The target was a 14-3-3 domain-containing protein from Pentapetalae.

Target sequence: MATSSPREDNVYLAKLAEQAERYEEMVKFMETVVSAVPSSDELSVEERNLLSVAYKNVIGARRATSPSSVSTGPRSRLSCPRFAPES

Starting minibinder: MEEEEKEDVKKLFEIIIEIIDAVQKIIEEYIKNNGGGDGNEADVEAVEKVFDKVINFAIDIFIKFVREIKKKS

Predicted starting complex, target first:
Amino acid sequence: MATSSPREDNVYLAKLAEQAERYEEMVKFMETVVSAVPSSDELSVEERNLLSVAYKNVIGARRATSPSSVSTGPRSRLSCPRFAPES
Amino acid sequence: MEEEEKEDVKKLFEIIIEIIDAVQKIIEEYIKNNGGGDGNEADVEAVEKVFDKVINFAIDIFIKFVREIKKKS
Repeated sequence: MATSSPREDNVYLAKLAEQAERYEEMVKFMETVVSAVPSSDELSVEERNLLSVAYKNVIGARRATSPSSVSTGPRSRLSCPRFAPES
Repeated sequence: MEEEEKEDVKKLFEIIIEIIDAVQKIIEEYIKNNGGGDGNEADVEAVEKVFDKVINFAIDIFIKFVREIKKKS
């Protein structure tokens, strides 16, 4: 069962946003997480991974919203890096 | 929470996104110009590793600046 701390709540919401491919919302949740981390503490590996995924996907999504672009938009899976070029 | 702090964090995030986007474009142009589809796989792999390090570095910077914003009172 999920705990009710705001930090953990926003991590959970960020995961849901990632699955829904709503990366701008994912970023907002992770910003709240970072703001809530005490100065004596650091982000967990999970939180850092989520933030990294959010950055990469927001950049890809923003490029994909270019008008009339049919080029290689982001199609990567959430669990796979989408920046890997084909060889 | 202070609304001004949220605005500062939001601005910081946008700046970091712009920097990462610029770095990614440079890397993509490098691969395109030097990889050419039949470039060395080691060069492509090395560029991807650099990009991953840039992302991790950007996260570290973001965390540091958020803490600096919170220290301003």

All structures and the effects of each sequence change were inferred from computational predictions, not measured.

## Round 1: F13H+I59Y

All told, the F13H+I59Y variant was predicted to bind more weakly than the starting design, which remained the reference. Binder F13 had rested against target V27, E31 and Y55, and binder I59 against target L51, S52 and Y55. The variant could not be placed reliably. A more polar ring at 13 or a bulkier side chain at 59 may have disrupted this packing.

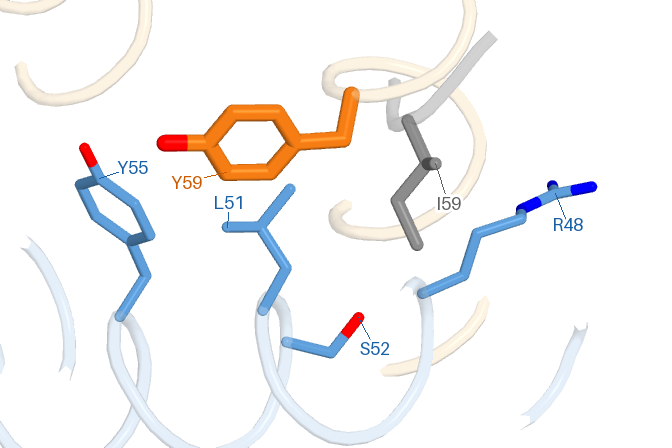
Binder I59Y, with the old side chain in gray and the new in orange, beside target R48, L51, S52 and Y55 in blue. The close-ups each come from a single predicted structure, whose polar contacts are dashed; the discussion ignores those that don't recur across predictions.

## Round 2: E14Y+E48Y+I55Q+N56Y

As modelled, E14Y+E48Y+I55Q+N56Y made the binder less sticky toward the target and was dropped. Binder E14 had formed a salt bridge with target R62, and binder I55 had lain against target S52 and K56; the other two positions had made little contact. No dependable bound arrangement emerged, leaving the lost charge and the lost hydrophobic packing as possible causes.

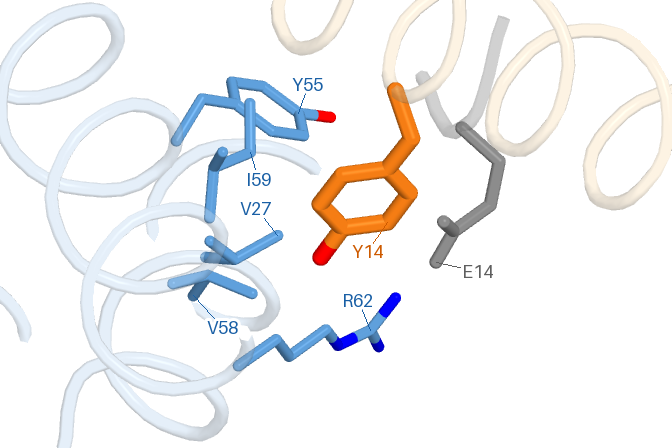
Binder E14Y near target V27, Y55, V58, I59 and R62.

## Round 3: Q24S+I31S+D52M

With Q24S+I31S+D52M in place, the binder was predicted to match the reference, which was kept. Binder S24 hydrogen-bonded to target R63, where glutamine had packed, and binder position 31 stayed out of contact. D52M traded a salt bridge to target K56 for a glancing contact with target S52, suggesting that the bridge was dispensable or its loss offset.

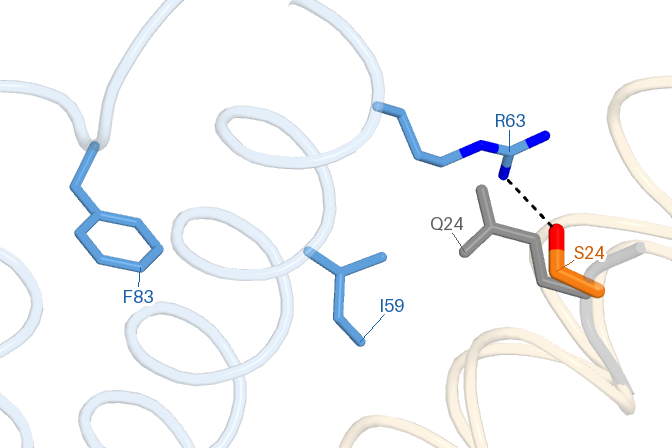
Binder Q24S with target I59, R63 and F83.

## Round 4: I17N+E48R+K70M

Carrying I17N+E48R+K70M, the modelled complex appeared less stable than the reference, and the set was discarded. Binder I17 had covered target Y55, V58 and I59, while binder K70 had hydrogen-bonded to the backbone of target S35 and V37. The new contacts were uncertain, but asparagine suits a hydrophobic patch poorly, and a methionine side chain cannot donate those hydrogen bonds.

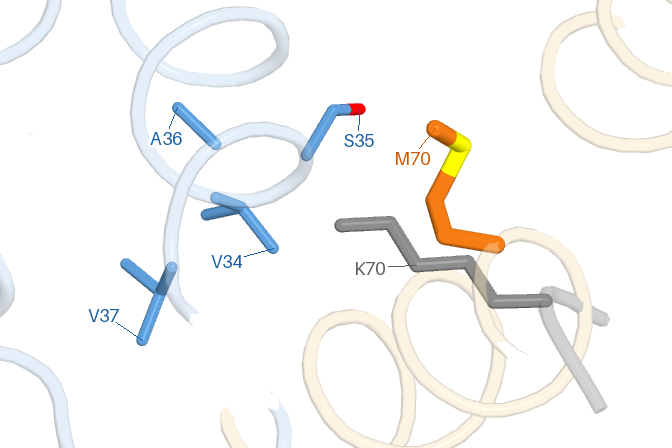
Binder K70M alongside target V34, S35, A36 and V37.

## Round 5: I17Y+K25Y+E41H+F62I

Overall, the I17Y+K25Y+E41H+F62I variant was computed to bind about as well as the reference and was not adopted. Binder Y17 kept the isoleucine's contacts and added packing and a hydrogen bond to target R62, which lost its salt bridge with binder E14. F62I exchanged target E31, V34 and L51 for Y55, and binder F51 gained target K56 and I59. Gains and losses may have cancelled.

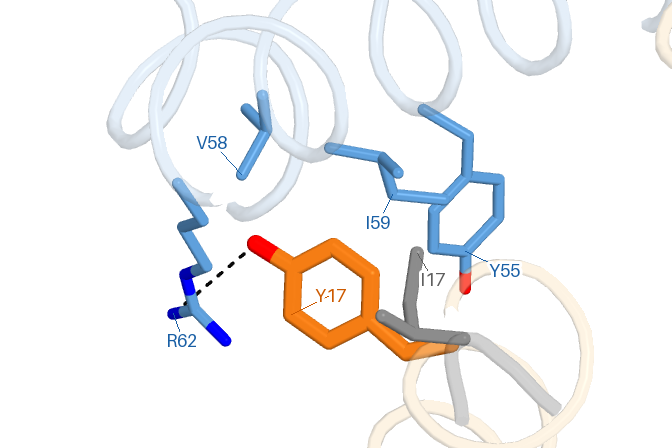
Binder I17Y with target Y55, V58, I59 and R62.

## Round 6: V50I+R67K

In the prediction, V50I+R67K left the binder about as sticky as before, so the reference stood. Binder position 50 made no lasting contact in either form. Binder K67 preserved the arginine's hydrogen bond to the backbone of target D41 and also touched target S39, as befits a conservative substitution.

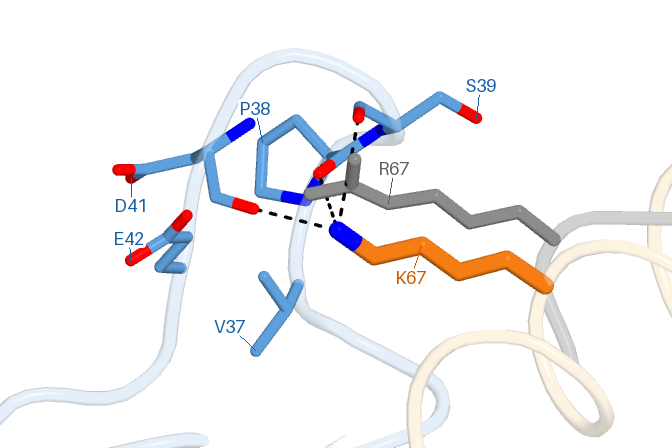
Binder R67K near target V37, S39, D41 and E42.

## Round 7: E48V+R67H

With E48V+R67H, the binder was expected to perform on a par with the reference and did not replace it. Neither glutamate nor valine at binder position 48 engaged the target steadily. R67H moved the hydrogen bond from the backbone of target D41 to that of V37 and added contact with target S39. This target loop seemed to accept several polar partners.

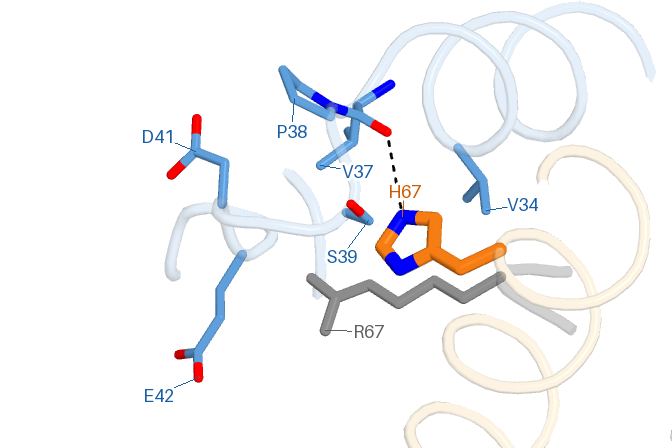
Binder R67H near target V34, V37, S39 and D41.

## Round 8: F13Y+K25R+E48I+K70M

The predicted complex carrying F13Y+K25R+E48I+K70M looked less stable than the reference and was set aside. Its geometry was unresolved. Binder K25 and E48 had contributed little contact, so suspicion fell on the hydroxyl added at 13, beside target V27, E31 and Y55, and on the removal of binder K70's hydrogen-bonding amine.

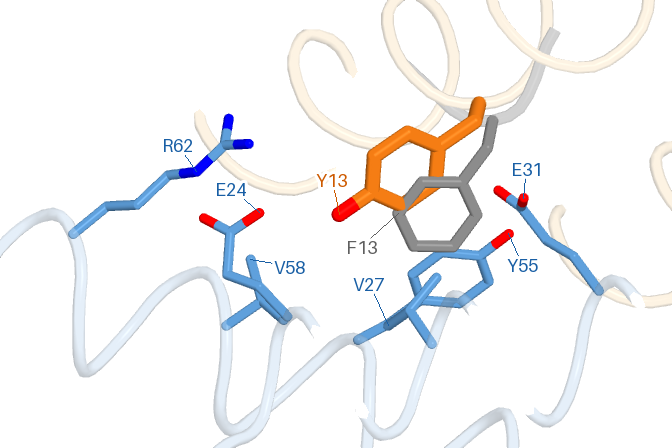
Binder F13Y among target V27, E31, Y55 and V58.

## Round 9: I20L+E48D

All told, the I20L+E48D variant was predicted to bind more strongly, and it became the reference. Binder I20 had touched only target I59, whereas leucine, branching farther from the backbone, also reached target Y55. Binder D48 formed a salt bridge with target K56 that glutamate had not, and binder F51 settled against target I59. Either the packing or the charge pair could have supplied the gain.

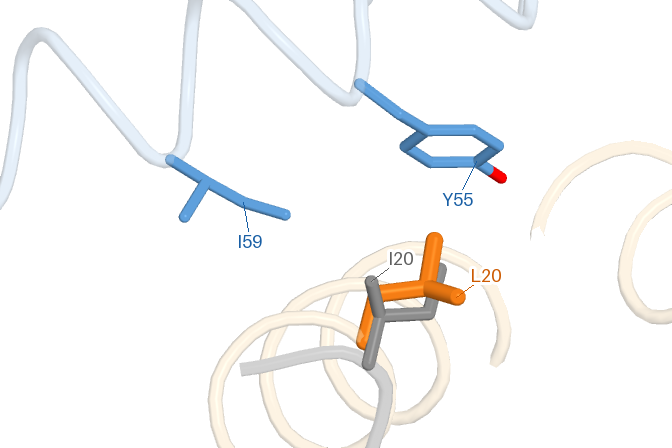
Binder I20L with target Y55 and I59.

## Round 10: I16V+I59V+I63L+K71R

As computed, I16V+I59V+I63L+K71R rendered the binder stickier, and all four substitutions were carried forward. Their partners were unchanged: binder V16 met target Y55, binder V59 met target L51, S52 and Y55, binder L63 met target L43, and binder R71 stayed free.

Elsewhere, binder F13 reached target M30 and binder K70 bonded to the backbone of target V34, although binder E14 approached the like-charged target E31. The reshaped aliphatic side chains may have let the helices seat better.

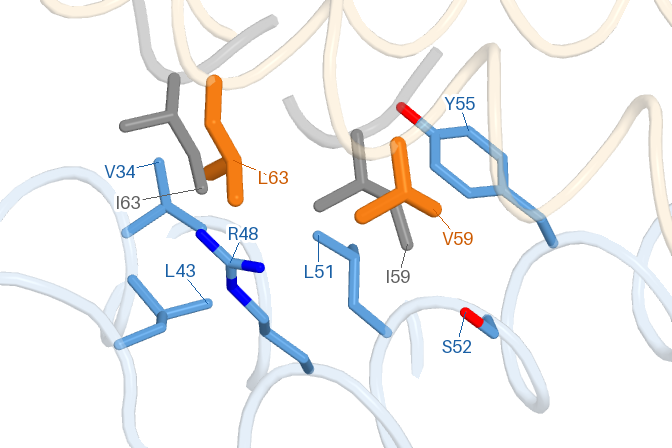
Binder I59V+I63L facing target V34, L43, R48, L51, S52 and Y55.

## Round 11: I17M+E28D+F62L

With I17M+E28D+F62L in place, the binder was predicted to outbind the reference and succeeded it. Binder I17 had been touching target Y55, V58 and R62; flexible methionine added target V27 and I59. E28D turned a marginal contact with target R63 into a salt bridge.

F62L moved from target V34 and L51 to Y55, while binder F13 picked up target V34 and exchanged its packing against target Y55 for a backbone hydrogen bond. Binder E14 lost both its bridge to target R62 and its closeness to target E31. No single substitution could be credited.

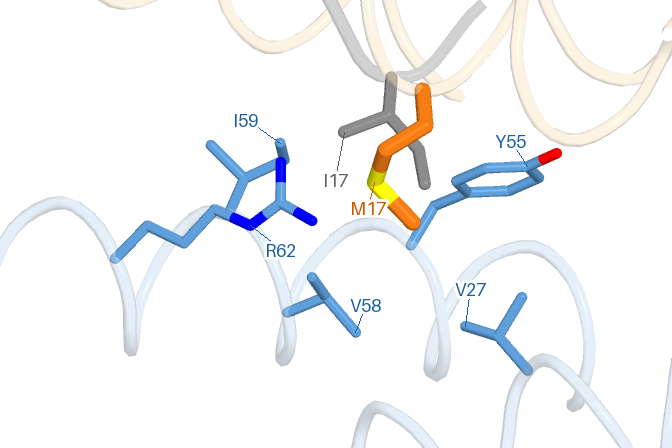
Binder I17M among target V27, Y55, V58, I59 and R62.

## Round 12: K10D+F13Y+L20V

Carrying K10D+F13Y+L20V, the modelled complex appeared far less stable, and the reference was retained. Binder Y13 made hydrogen bonds to target E31 and S35 but gave up target V27, M30, L51 and Y55. Binder V20 no longer reached target Y55, and binder D10 lost the lysine's contact with target E31, plausibly through repulsion. The new polar contacts apparently could not repay these losses.

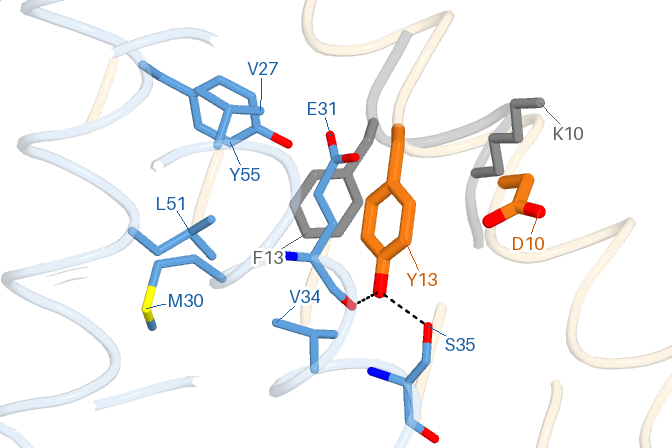
Binder K10D+F13Y with target V27, M30, E31, V34, S35, L51 and Y55.

## Round 13: L20V+I55M+D60Y+R67K

Taken as a whole, the L20V+I55M+D60Y+R67K variant was predicted to bind much more weakly and was dropped. Binder V20 again fell short of target Y55, and D60Y erased a salt bridge with target R48. I55M shifted from target K56 to Y55, and binder M17 lost target I59. R67K was the least likely cause, since it kept a bridge to target E42 and had been tolerated in round 6.

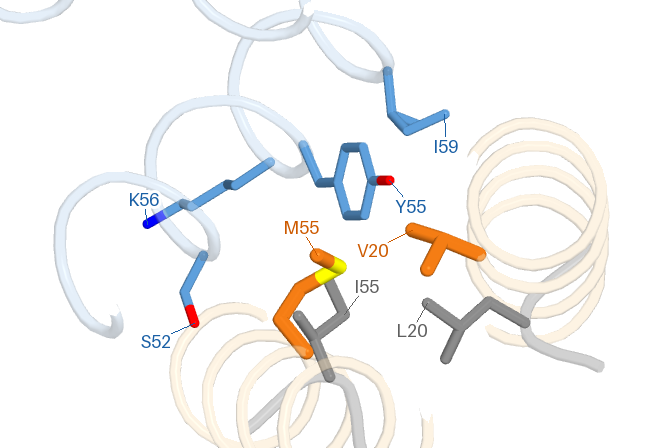
Binder L20V+I55M beside target S52, Y55, K56 and I59.

## Round 14: F13M+L62I

In the prediction, F13M+L62I made the binder less sticky and was not kept. Binder M13 retained target E31 and the backbone hydrogen bond to target Y55, but lost target V27, M30, V34 and L51. Binder M17 also lost target R62. Because binder I62 still leaned on target Y55, the missing phenyl ring at 13 was the likelier explanation.

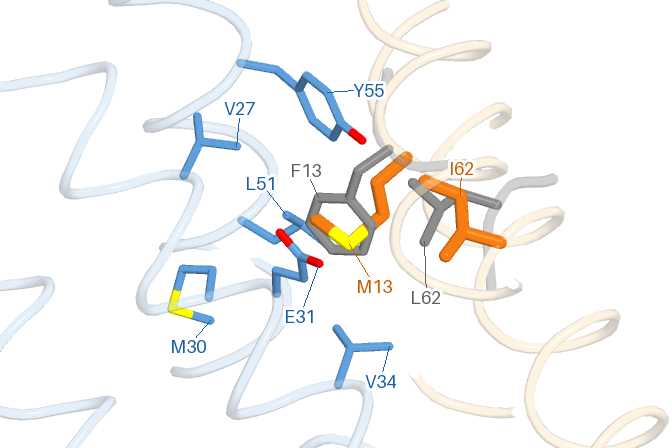
Binder F13M+L62I with target V27, M30, E31, V34, L51 and Y55.

## Round 15: F51L+V59A+L62Y+L63E

With F51L+V59A+L62Y+L63E, the binder was expected to fall far short of the reference, which stayed. The original side chains had together covered target L43, R48, L51, S52, Y55 and I59, and the variant found no convincing placement. Shrinking binder V59, enlarging L62 and putting a charge in place of L63 could each have spoiled this largely hydrophobic fit.

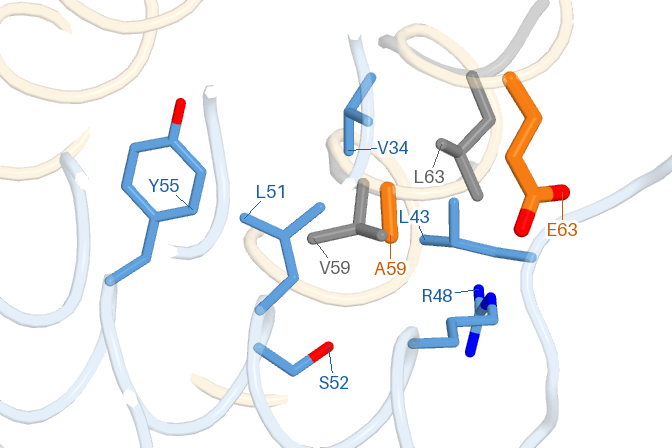
Binder V59A+L63E, laid onto the earlier design's pose, near target V34, L43, R48, L51, S52 and Y55.

## Round 16: V9I+D48S+F51A

The computed complex carrying V9I+D48S+F51A appeared about as stable as the reference and did not displace it. Binder I9 firmed up a faint contact with target S35, while D48S lost the bridge to target K56 and F51A lost target I59. Unless V9I compensated, those contacts mattered little, which pointed tentatively to I20L as the source of the gain in round 9.

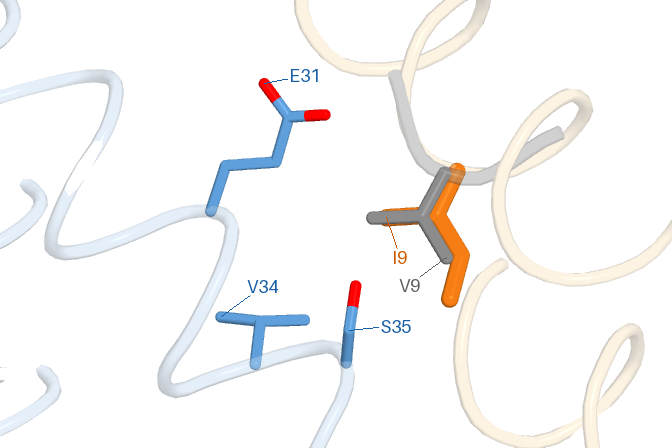
Binder V9I near target E31, V34 and S35.

## Round 17: E5A+K10R+D21E+D52T

All told, the E5A+K10R+D21E+D52T variant was predicted to bind far more strongly and became the reference. Binder D21 had rested on target I59; the longer glutamate formed a salt bridge with target R62, which binder M17 ceased to touch. D52T replaced a salt bridge to target K56 with a hydrogen bond, K10R kept contact with target E31, and E5A gave up a slight brush with target S35. The new bridge was a plausible contributor but was not tested alone.

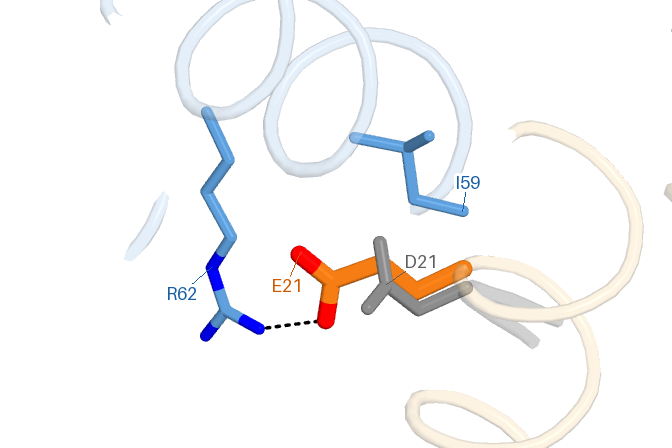
Binder D21E with target I59 and R62.

## Round 18: F13I+D48E+L62Q

As modelled, F13I+D48E+L62Q left the binder far less sticky and was discarded. Binder I13 lay against target E31 and Y55 but lost target M30, V34 and L51. Binder Q62 hydrogen-bonded to target Y55 where leucine had packed, and D48E lost the bridge to target K56. Since that bridge had seemed expendable in round 16, reduced hydrophobic contact probably mattered more.

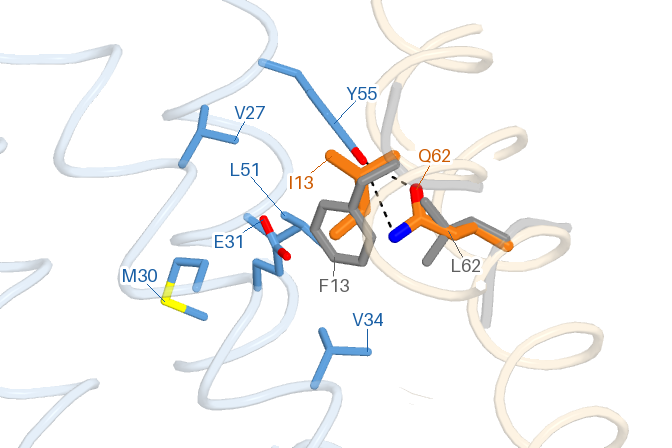
Binder F13I+L62Q with target V27, M30, E31, V34, L51 and Y55.

## The resulting design

The best design came from round 17 and was predicted to bind far more strongly than the start. It carried E5A+K10R+I16V+I17M+I20L+D21E+E28D+E48D+D52T+I59V+F62L+I63L+K71R.

Final sequence: MEEEAKEDVRKLFEIVMEILEAVQKIIDEYIKNNGGGDGNEADVEAVDKVFTKVINFAVDILLKFVREIKRKS

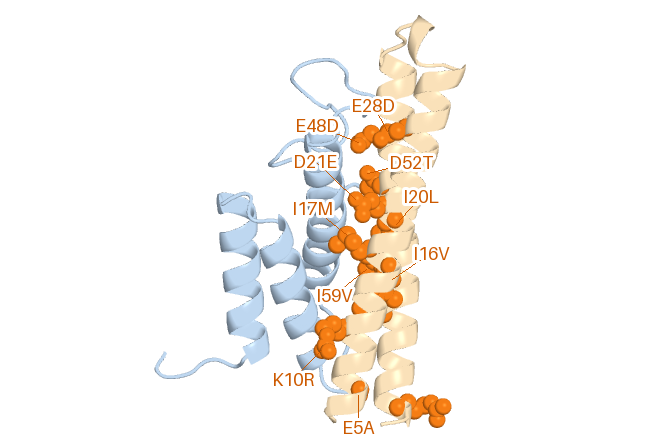
The whole final complex, with the target in pale blue, the binder in pale orange and side chains that differ from the start as orange spheres.

## What the predictions favored

The predictions favored a hydrophobic binder face over target Y55 and the surrounding V27, M30, V34, L43, L51, V58 and I59. Because substitutions always came in groups, preferences at single positions remained inferences. The most consistent was phenylalanine at binder position 13, where every variant with histidine, tyrosine, methionine or isoleucine fared worse. The best binder combined it with methionine at 17, leucine at 20, 62 and 63, valine at 16, 59 and 66, and isoleucine at 55.

Around that core, the favored arrangement paired binder E21, D28 and D60 with target R62, R63 and R48, respectively. It also kept a basic residue at binder position 10 beside target E31, and binder K70 against the target backbone at V34 and V37. Binder positions 24, 48, 51, 52 and 67 appeared more forgiving.

The predictions argued against replacing binder F13, shortening L20 to valine, removing D60 or K70, moving to tyrosine or alanine at 59, or placing amide or acidic side chains at 17, 55, 62 or 63. Variants that gained hydrogen bonds in the core at the expense of hydrophobic packing were predicted to bind much more weakly.